The target is a PIN domain-containing protein from Betaproteobacteria. The site in question is an arginine-rich patch where loops and short stretches of helix meet, and the binder is an antibody Fv with a heavy chain (HC) and a light chain (LC). Every structure here is a model, and every verdict on binding is computed rather than measured.

Target sequence: MQLAPRRVVLDTNVLVSLYVFADSRFGPLRARIESGEWQAITNDACLGEFRRVLAYAMFALTEGQQRDALAAYGAHVTNFADPPQNTSAALPRCSDRDDQKFLELARDSAADWLVTADKALLRLARRDRLRGLFRILTPETALAEI

Starting design: VH: QVQLQESGPGLVKPSETLSLTCTVSGFSINSYDIHWVRQAPGKGLEWLGVIFYDGDTDYNTPFTSRLTISVDTSKNQFSLKLSSVTAADTAVYYCAREDLGALDHWGQGTLVTVSS VL: EIVLTQSPDFQSVTPKEKVTITCRASQSVSNNLHWYQQKPDQSPKLLIKHASTLQSGIPSRFSGSGSGTDFTLTINSLEAEDAATYYCQQSFNRPWTFGQGTKLEIK

This is the structural model for those sequences.
Amino acid sequence: MQLAPRRVVLDTNVLVSLYVFADSRFGPLRARIESGEWQAITNDACLGEFRRVLAYAMFALTEGQQRDALAAYGAHVTNFADPPQNTSAALPRCSDRDDQKFLELARDSAADWLVTADKALLRLARRDRLRGLFRILTPETALAEI
Amino acid sequence: QVQLQESGPGLVKPSETLSLTCTVSGFSINSYDIHWVRQAPGKGLEWLGVIFYDGDTDYNTPFTSRLTISVDTSKNQFSLKLSSVTAADTAVYYCAREDLGALDHWGQGTLVTVSS
Amino acid sequence: EIVLTQSPDFQSVTPKEKVTITCRASQSVSNNLHWYQQKPDQSPKLLIKHASTLQSGIPSRFSGSGSGTDFTLTINSLEAEDAATYYCQQSFNRPWTFGQGTKLEIK
């Protein structure tokens, strides 16, 4: 019996792998999000980063392709409203300041997982401050948990 | 080039405090956790503790009351202090840099002998 | 605390032969198992990280395999310079622990 969907926060590079490169290794992850078995969670800051990254010249996406990727993700994601300051458990500081928002979102939304391949985030996976909050997993580890 | 170098007195008297420094270069101390490991003569490796890049620490259980690991970021220096030493604390002491659980760079080690 | 047990404790080996060293964990460590080489009077040197990933600058004759509780370090075609003590280490849970070591000597 499934009691509740797995709540997941995905970093931007994972989203690019799913919705831009359509990497076949991660098809099962995308399928979990689209079926609702995983509840993908974002907020304005994280979704804004995905929008900006889609426009990077290196991906060579037309404006239409950018809108399609954003719409495909947006159709299945929950947009979380950020809480007031000073009401949340302390987090370890990520060495990449641009990634701190993913930790904050995962804490504040009570996510089960933060899924990332970024070393700056993965270094924090075993920190005591995350005990009881959420796990940080690679896409490969998240697939193995399915 | 990544370098770590331990330094400190080679001889410490019983009941006193062992104090070592680890000077690092070739990487940002704001991005890496630093570990201390020791090796008694002819014995294996023993993990002592870690200082995370944000200043938090964690110590191996037998050392929690005697060990302090700290950093001076202005000097690129880490410090280890071990109080109330006995002959059992005689060892080569290493500092090492972590890459996702692996200790990818080690200092050369410094021998500390506890003797009257 | 997670105990790592290496086998054998000691092995005398002939150059160019294949050498296998095992490490068994008292509980699963997933792939959080790393291998080090230590020569006399030197610091340990990382060989293999995360069970099977060869560290940069390490000869390809070294390889690692396994996950969970059973891990293996393999040296294909042993060279004289490989005479050393080898340690496994887990980073799954603190306190981090090392195996007792495996000493390789050249015949």
């Amino acid at each position: 019996m499934q009691l509740a969907p797995r709540r997941v926060v995905l970093d931007t590079n994972v989203l690019v792998s799913l919705y831009v490169f359509a990497d076949s290794r991660f098809g099962p992850l995308r399928a979990r999000i689209e079926s609702g078995e995983w509840q993908a969670i974002t907020n304005d800051a994280c979704l804004g980063e995905f929008r900006r990254v889609l426009a990077y010249a290196m991906f060579a996406l037309t404006e239409g392709q950018q809108r399609d990727a954003l719409a495909a993700y947006g159709a299945h994601v929950t947009n979380f409203a950020d809480p007031p300051q000073n009401t949340s458990a302390a987090l370890p500081r990520c060495s990449d300041r641009d990634d701190q928002k993913f930790l904050e979102l995962a804490r504040d939304s009570a996510a089960d997982w933060l899924v990332t391949a970024d070393k700056a985030l993965l270094r924090l996976a075993r920190r005591d401050r995350l005990r009881g909050l959420f796990r940080i997993l690679t896409p490969e580890t998240a697939l193995a948990e399915i | 080039q990544v370098q770590l170098q331990e330094s400190g007195p080679g001889l410490v008297k019983p009941s006193e405090t062992l104090s070592l420094t680890c000077t690092v270069s070739g990487f940002s101390i704001n991005s890496y956790d630093i570990h201390w490991v020791r090796q008694a003569p002819g014995k294996g490796l023993e993990w002592l503790g870690v200082i995370f890049y944000d200043g938090d620490t964690d110590y191996n259980t037998p050392f929690t009351s005697r060990l302090t690991i700290s950093v001076d970021t202005s000097k690129n220096q880490f410090s280890l202090k071990l109080s109330s030493v006995t002959a059992a604390d005689t060892a080569v002491y290493y500092c090492a840099r972590e890459d996702l659980g692996a200790l990818d760079h080690w200092g050369q080690g410094t021998l500390v002998t506890v003797s009257s | 605390e997670i105990v790592l047990t290496q086998s054998p404790d000691f092995q005398s080996v002939t150059p160019k032969e294949k050498v296998t060293i095992t490490c068994r964990a008292s509980q699963s460590v997933s792939n959080n198992l790393h291998w080090y080489q230590q020569k006399p009077d030197q610091s340990p040197k990382l060989l293999i990280k995360h069970a099977s990933t060869l560290q940069s600058g390490i000869p390809s004759r070294f390889s690692g395999s396994g996950s969970g509780t059973d891990f293996t370090l393999t040296i294909n075609s042993l060279e004289a310079e490989d005479a050393a003590t080898y340690y496994c280490q887990q980073s799954f849970n603190r306190p981090w622990t090392f195996g007792q070591g495996t000493k390789l000597e050249i015949k």

Numbering runs sequentially along each chain and follows no antibody scheme. Binder residues carry an HC or LC prefix, and residues without one belong to the target. Each mutant is compared with the reference, meaning the best design so far.

The first mutant combines HC Y53R with LC R94D. HC Tyr53, in CDR-H2, hydrogen-bonds to the backbone of the target's Arg93 and Ser95, and rests against those residues and Leu124. LC Arg94, in CDR-L3, hydrogen-bonds to the backbone of Arg126 and forms a salt bridge with Asp128. Do you think the pair pushes predicted affinity up or down?

Down, so the starting design remains the reference. The mutant has no reliable pose from which to read contacts. Both changes could put like charges together, arginine near Arg93 and aspartate near Asp128, but their effects can't be separated.

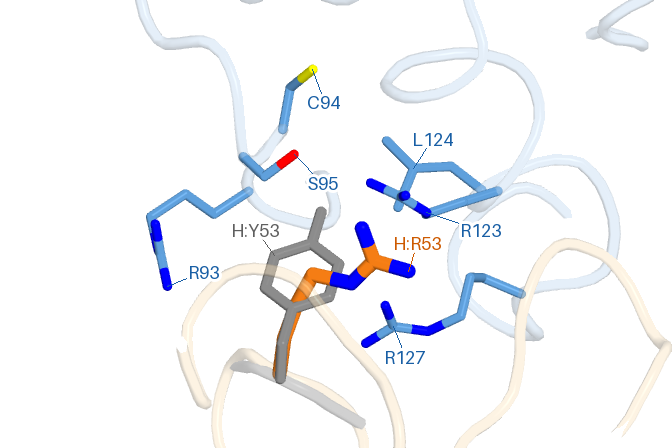
HC Y53R, laid onto the reference pose, with the old side chain in gray, the new one in orange, and target residues including Arg93, Ser95 and Leu124 in blue. Dashes in these pictures mark polar contacts in a single prediction; the description keeps to bonds found in a majority of the models.

HC Y53D replaces the same tyrosine, the one lying against Arg93, Ser95 and Leu124, with a short acidic side chain. After this change, is the binder expected to hold the target more or less avidly?

Less avidly, it seems, and its placement is uncertain. A negative charge might look suited to so many arginines, but aspartate probably lacks the reach and surface to stand in for the ring.

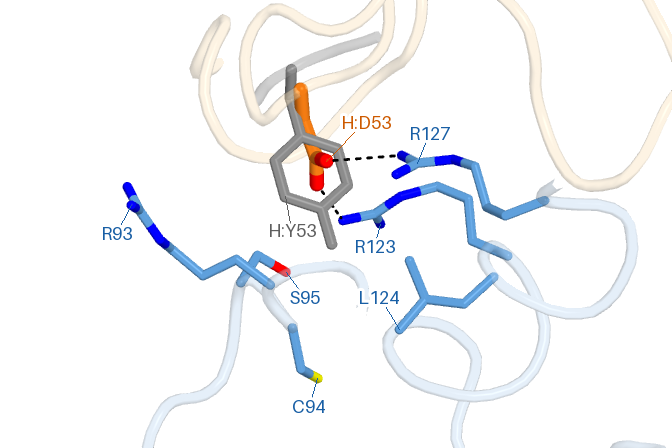
HC Y53D among target residues Arg93, Cys94, Ser95, Arg123, Leu124 and Arg127.

Next come HC F52Y and LC F92D together. HC Phe52, in CDR-H2, leans on the target's Arg127, while LC Phe92, in CDR-L3, lies against Arg126 and hydrogen-bonds to it through its own backbone. Would this mutant be predicted to bind better or worse than the reference?

Worse than the reference. One change adds a hydroxyl and the other trades a ring for a charge. Without a trustworthy pose, the contacts can't tell us which matters.

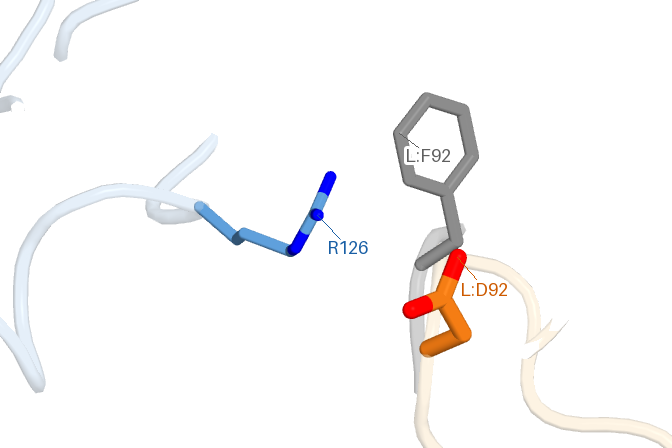
LC F92D beside the target's Arg126.

Assume HC F52V is introduced alone, putting a small branched side chain where the ring meets Arg127. Is binding predicted to drop?

Yes, it is predicted to drop, and no clear binding arrangement emerges. An aromatic ring offers arginine a broad, flat face to lie on, which valine presumably can't supply.

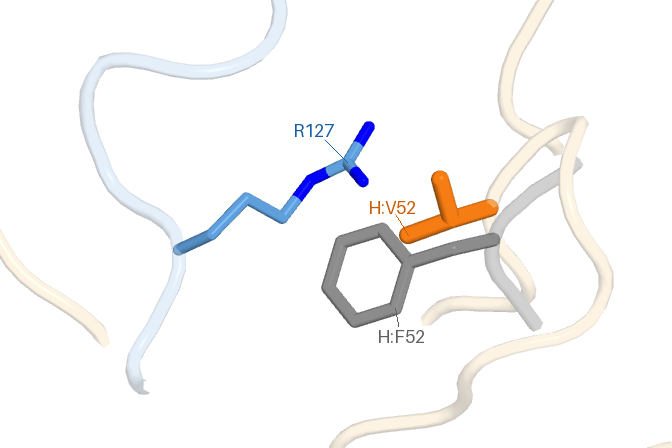
HC F52V next to the target's Arg127.

Another mutant pairs HC N30F with HC D99Y. HC Asn30, in CDR-H1, only grazes the target's Ser95, whereas HC Asp99, in CDR-H3, forms a salt bridge with Lys119. What's your guess: do these aromatics move computed affinity up or down?

Down. Tyrosine can't keep the salt bridge, and either ring might crowd its surroundings. The modelled complex is too uncertain to decide between those explanations.

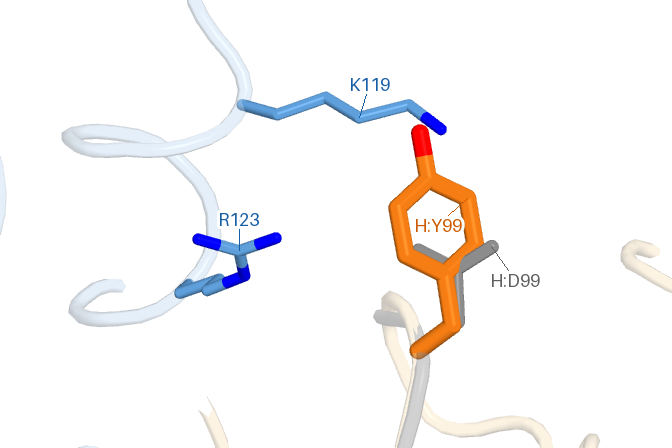
HC D99Y, superimposed on the reference pose, with the target's Lys119 and Arg123.

HC Y53W puts a larger aromatic where tyrosine meets Leu124 and bonds to the backbone of Arg93 and Ser95. Does the modelled binder now grip more or less avidly?

Less avidly, apparently, with no dependable pose. Being aromatic seems insufficient here, perhaps because tryptophan is bulkier and carries its hydrogen-bond donor in a different place.

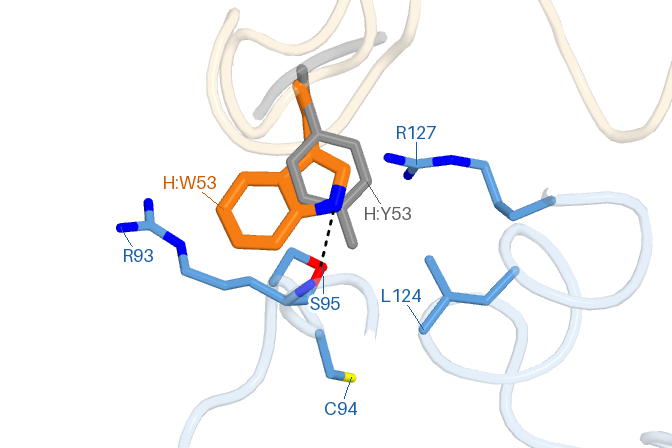
HC Y53W with target residues Arg93, Cys94, Ser95, Leu124 and Arg127.

HC Y53M offers that same patch, around Arg93, Ser95 and Leu124, a flexible hydrophobic side chain. Should we expect better or worse binding than the reference?

The prediction is worse, and the new contacts are unresolved. Methionine can adapt to many surfaces, but it has no hydroxyl, so it probably leaves the target's backbone without a hydrogen-bond partner.

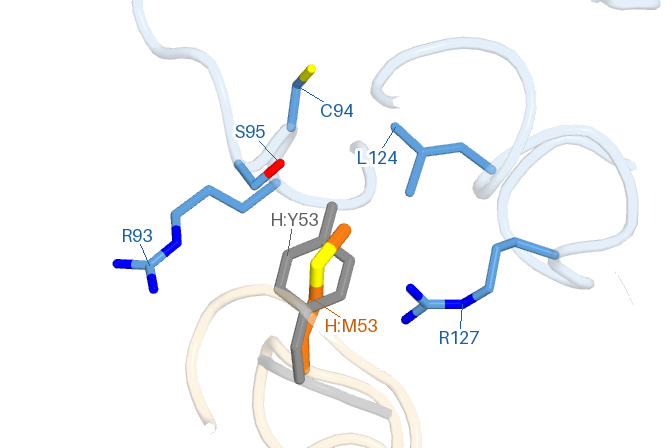
HC Y53M near the target's Arg93, Ser95 and Leu124.

Suppose HC D56N is made in CDR-H2, where the aspartate forms salt bridges with the target's Arg127 and Arg129. Does predicted binding fall?

Yes, it falls. There is no firm pose to inspect, but asparagine is nearly the same shape as aspartate and carries no charge. That makes the lost attraction to the arginines the likeliest cause.

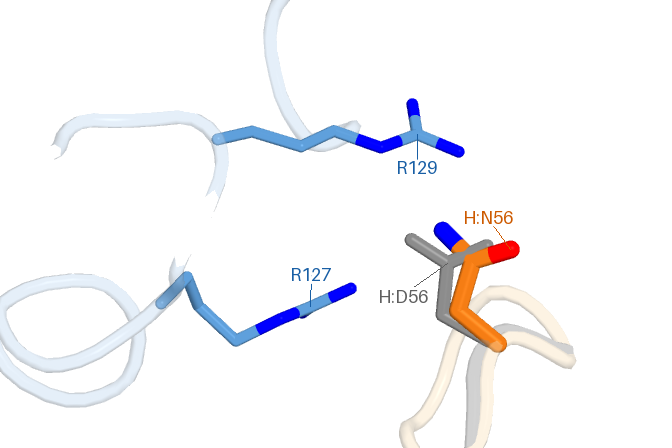
HC D56N, overlaid on the reference pose, with the target's Arg127 and Arg129.

HC Y53P swaps the tyrosine contacting Arg93, Ser95 and Leu124 for a compact, rigid residue. Would you say this sends predicted affinity up or down?

Down, and the model can't place the binder with assurance. Proline offers neither the aromatic ring nor the hydroxyl, and its constrained backbone may also reshape CDR-H2.

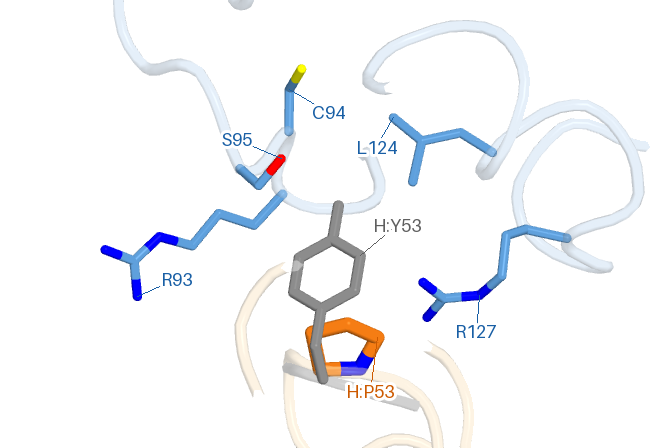
HC Y53P alongside target residues Arg93, Cys94, Ser95, Leu124 and Arg127.

LC R94K exchanges one positive side chain for another, at the position that pairs with the target's Asp128 and hydrogen-bonds to the backbone of Arg126. After this change, is binding predicted to be more or less avid?

More avid, it seems, and this mutant becomes the reference. LC Lys94 keeps the salt bridge with Asp128, but in this model it lacks the backbone hydrogen bond and sits near the positive Arg131. HC Tyr53 also stops resting on Arg93, as does LC Phe92 on Arg126. These contacts don't explain the gain.

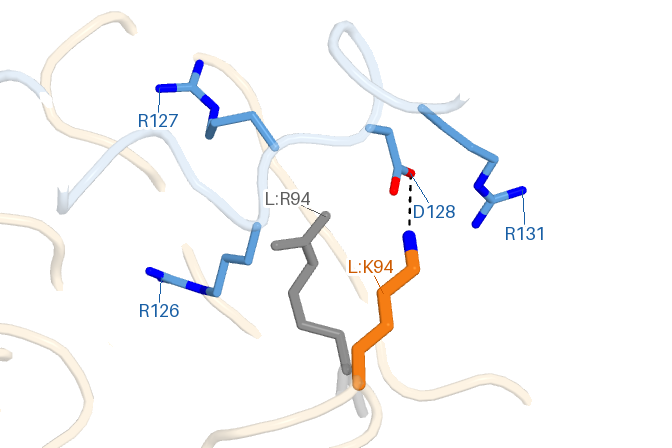
LC R94K with the target's Arg126, Arg127, Asp128 and Arg131.

With LC R94K carried forward, HC D54L puts leucine in place of a CDR-H2 aspartate that forms a salt bridge with the target's Arg127. Would the mutant bind better or worse than the reference in the model?

Far worse, by the prediction, and no convincing pose is found. The change probably costs an ion pair while leaving a greasy side chain in charged surroundings.

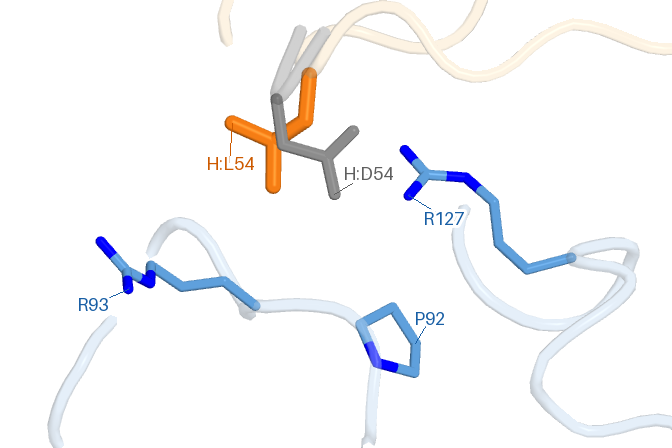
HC D54L beside the target's Pro92, Arg93 and Arg127.

Assume instead HC D54I, which replaces that same partner of Arg127 with a side chain branched closer to the backbone. Is binding expected to weaken?

Yes, the predicted drop is large, and the pose is again in doubt. Isoleucine and leucine differ in shape yet fare alike, which suggests that the missing carboxylate is what counts.

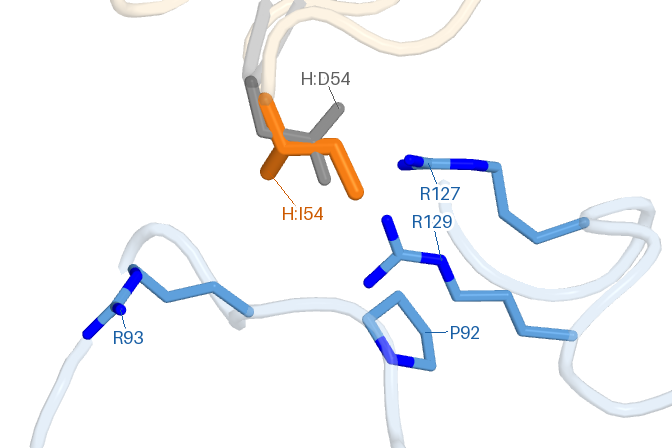
HC D54I, laid onto the reference pose, with the target's Pro92, Arg93, Arg127 and Arg129.

Now HC F52Y is combined with HC L100D. HC Phe52 lies against the target's Arg127, and HC Leu100, in CDR-H3, nestles against Lys119, Leu122 and Arg123. Which way do you think computed affinity goes, up or down?

Up, by a wide margin, and both changes join LC R94K in the reference. HC Tyr52 still rests on Arg127, while HC Asp100 makes no consistent contact and HC Asp99 loses its salt bridge with Lys119. The gains appear in CDR-H2, where HC Asp54 now touches Arg93 and hydrogen-bonds to its backbone, and HC Asp56 presses against Arg129.

Perhaps releasing CDR-H3 lets CDR-H2 settle closer, or extra negative charge suits this basic site. Neither change is tested alone, so the credit belongs to the pair.

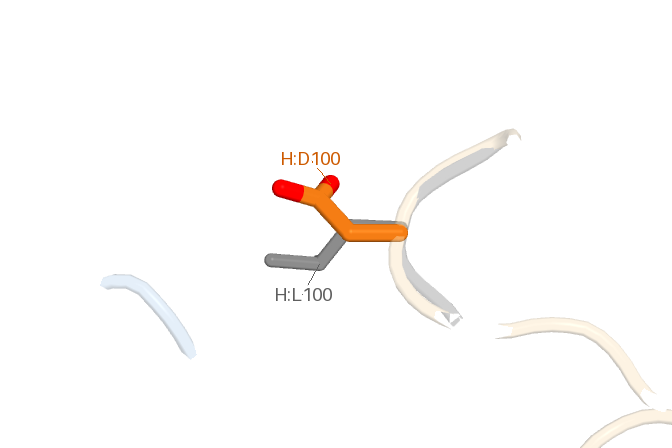
HC L100D, with the previous binder laid onto the new pose and no target residue near enough to draw.

On this background, HC Y53Q puts a polar amide in place of the tyrosine, which now lies against Arg93, Ser95 and Arg123 and still bonds to the backbone of Arg93 and Ser95. Is the target predicted to be held more or less avidly?

Far less avidly, it seems. HC Gln53 keeps the hydrogen bond to Arg93 but loses the one to Ser95, along with the ring's packing. HC Asp58 also loses its packing and hydrogen bond with Asp128. Together with the other replacements here, this suggests that the site needs tyrosine's particular combination of a flat ring and a polar tip.

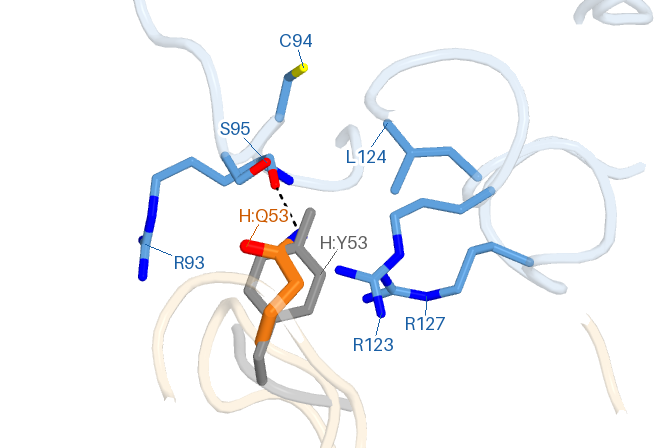
HC Y53Q among the target's Arg93, Cys94, Ser95, Arg123, Leu124 and Arg127.

HC D58L and LC N93S arrive together. HC Asp58, in CDR-H2, touches the target's Asp128 and hydrogen-bonds to its backbone despite their like charges. LC Asn93, in CDR-L3, hydrogen-bonds to Arg126. Would predicted binding be better or worse than the reference?

Worse than the reference. HC Leu58 merely brushes Asp128, and LC Ser93 has no lasting contact. LC Lys94 also loses a hydrogen bond to the backbone of Arg126, which it makes in the current reference. The lost contacts may outweigh any relief from repulsion, though neither change can be singled out.

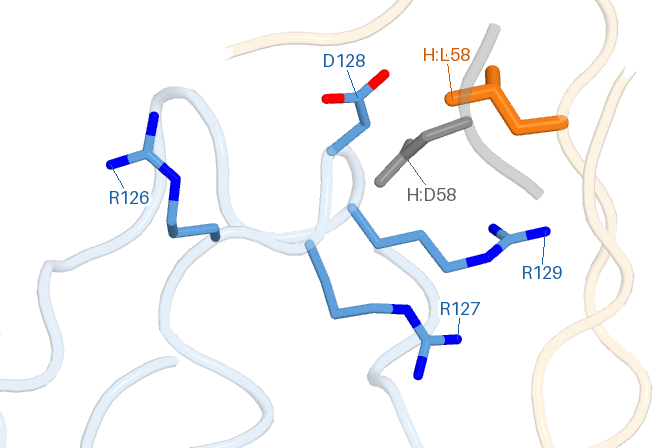
HC D58L with target residues Arg126, Arg127, Asp128 and Arg129.

Suppose LC F92D is the only change to the reference, in which LC Phe92 contacts the target's Arg126 just through its own backbone hydrogen bond. Is binding predicted to drop?

No, it is predicted to stay about level, and the reference is kept. LC Asp92 makes the same bond, which plausibly explains why the side chain matters little here. That needn't hold in the starting design, where the ring also touches Arg126.

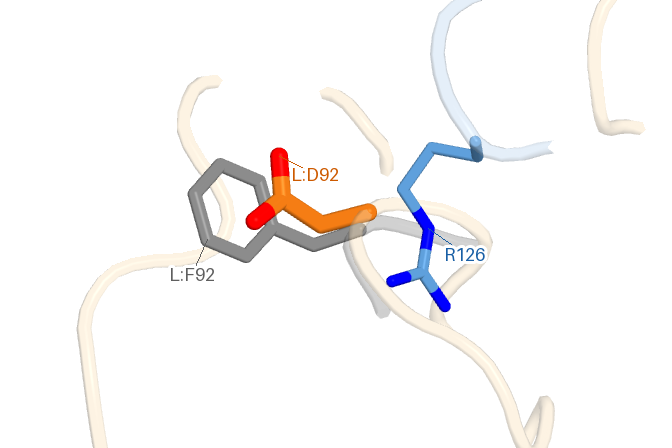
LC F92D next to the target's Arg126.

The best design overall carries HC F52Y, HC L100D and LC R94K. It is predicted to bind far better than the start, and its interface is modelled with moderate confidence.

Final design: VH: QVQLQESGPGLVKPSETLSLTCTVSGFSINSYDIHWVRQAPGKGLEWLGVIYYDGDTDYNTPFTSRLTISVDTSKNQFSLKLSSVTAADTAVYYCAREDDGALDHWGQGTLVTVSS VL: EIVLTQSPDFQSVTPKEKVTITCRASQSVSNNLHWYQQKPDQSPKLLIKHASTLQSGIPSRFSGSGSGTDFTLTINSLEAEDAATYYCQQSFNKPWTFGQGTKLEIK

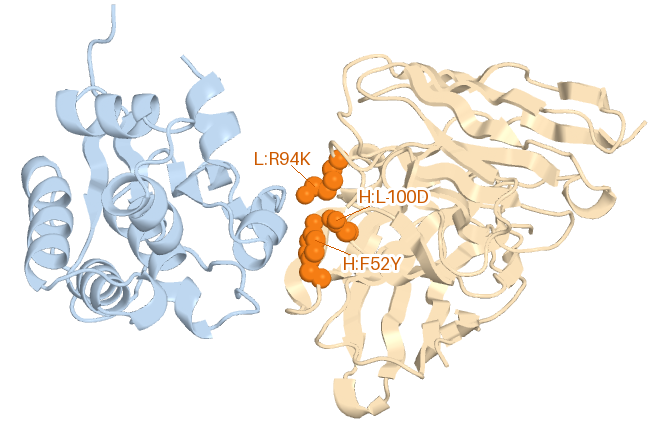
The whole final complex, with the target in pale blue, the binder in pale orange, and side chains that differ from the start as orange spheres.

The predictions favor a binder that meets this target's arginines with an aromatic, acidic CDR-H2. HC position 53 wants tyrosine, which both packs against the target and bonds to the backbone of Arg93 and Ser95. HC position 52 does best with an aromatic ring against Arg127. HC Asp54 and HC Asp56 supply negative charge for Arg127, with HC Asp56 also reaching Arg129. HC Ser31 and HC Asp33 engage Arg123 in the final model, though neither is varied.

On the light chain, the predictions favor lysine at LC position 94, opposite Asp128, while LC position 92 accepts phenylalanine or aspartate in the final design. Paired changes support keeping HC Asp58 with LC Asn93, and HC Tyr52 with HC Asp100, even at the cost of the CDR-H3 contacts. The things to avoid are replacing HC Tyr53, shrinking the ring at HC position 52, and putting neutral or hydrophobic side chains where the CDR-H2 aspartates meet the target's arginines.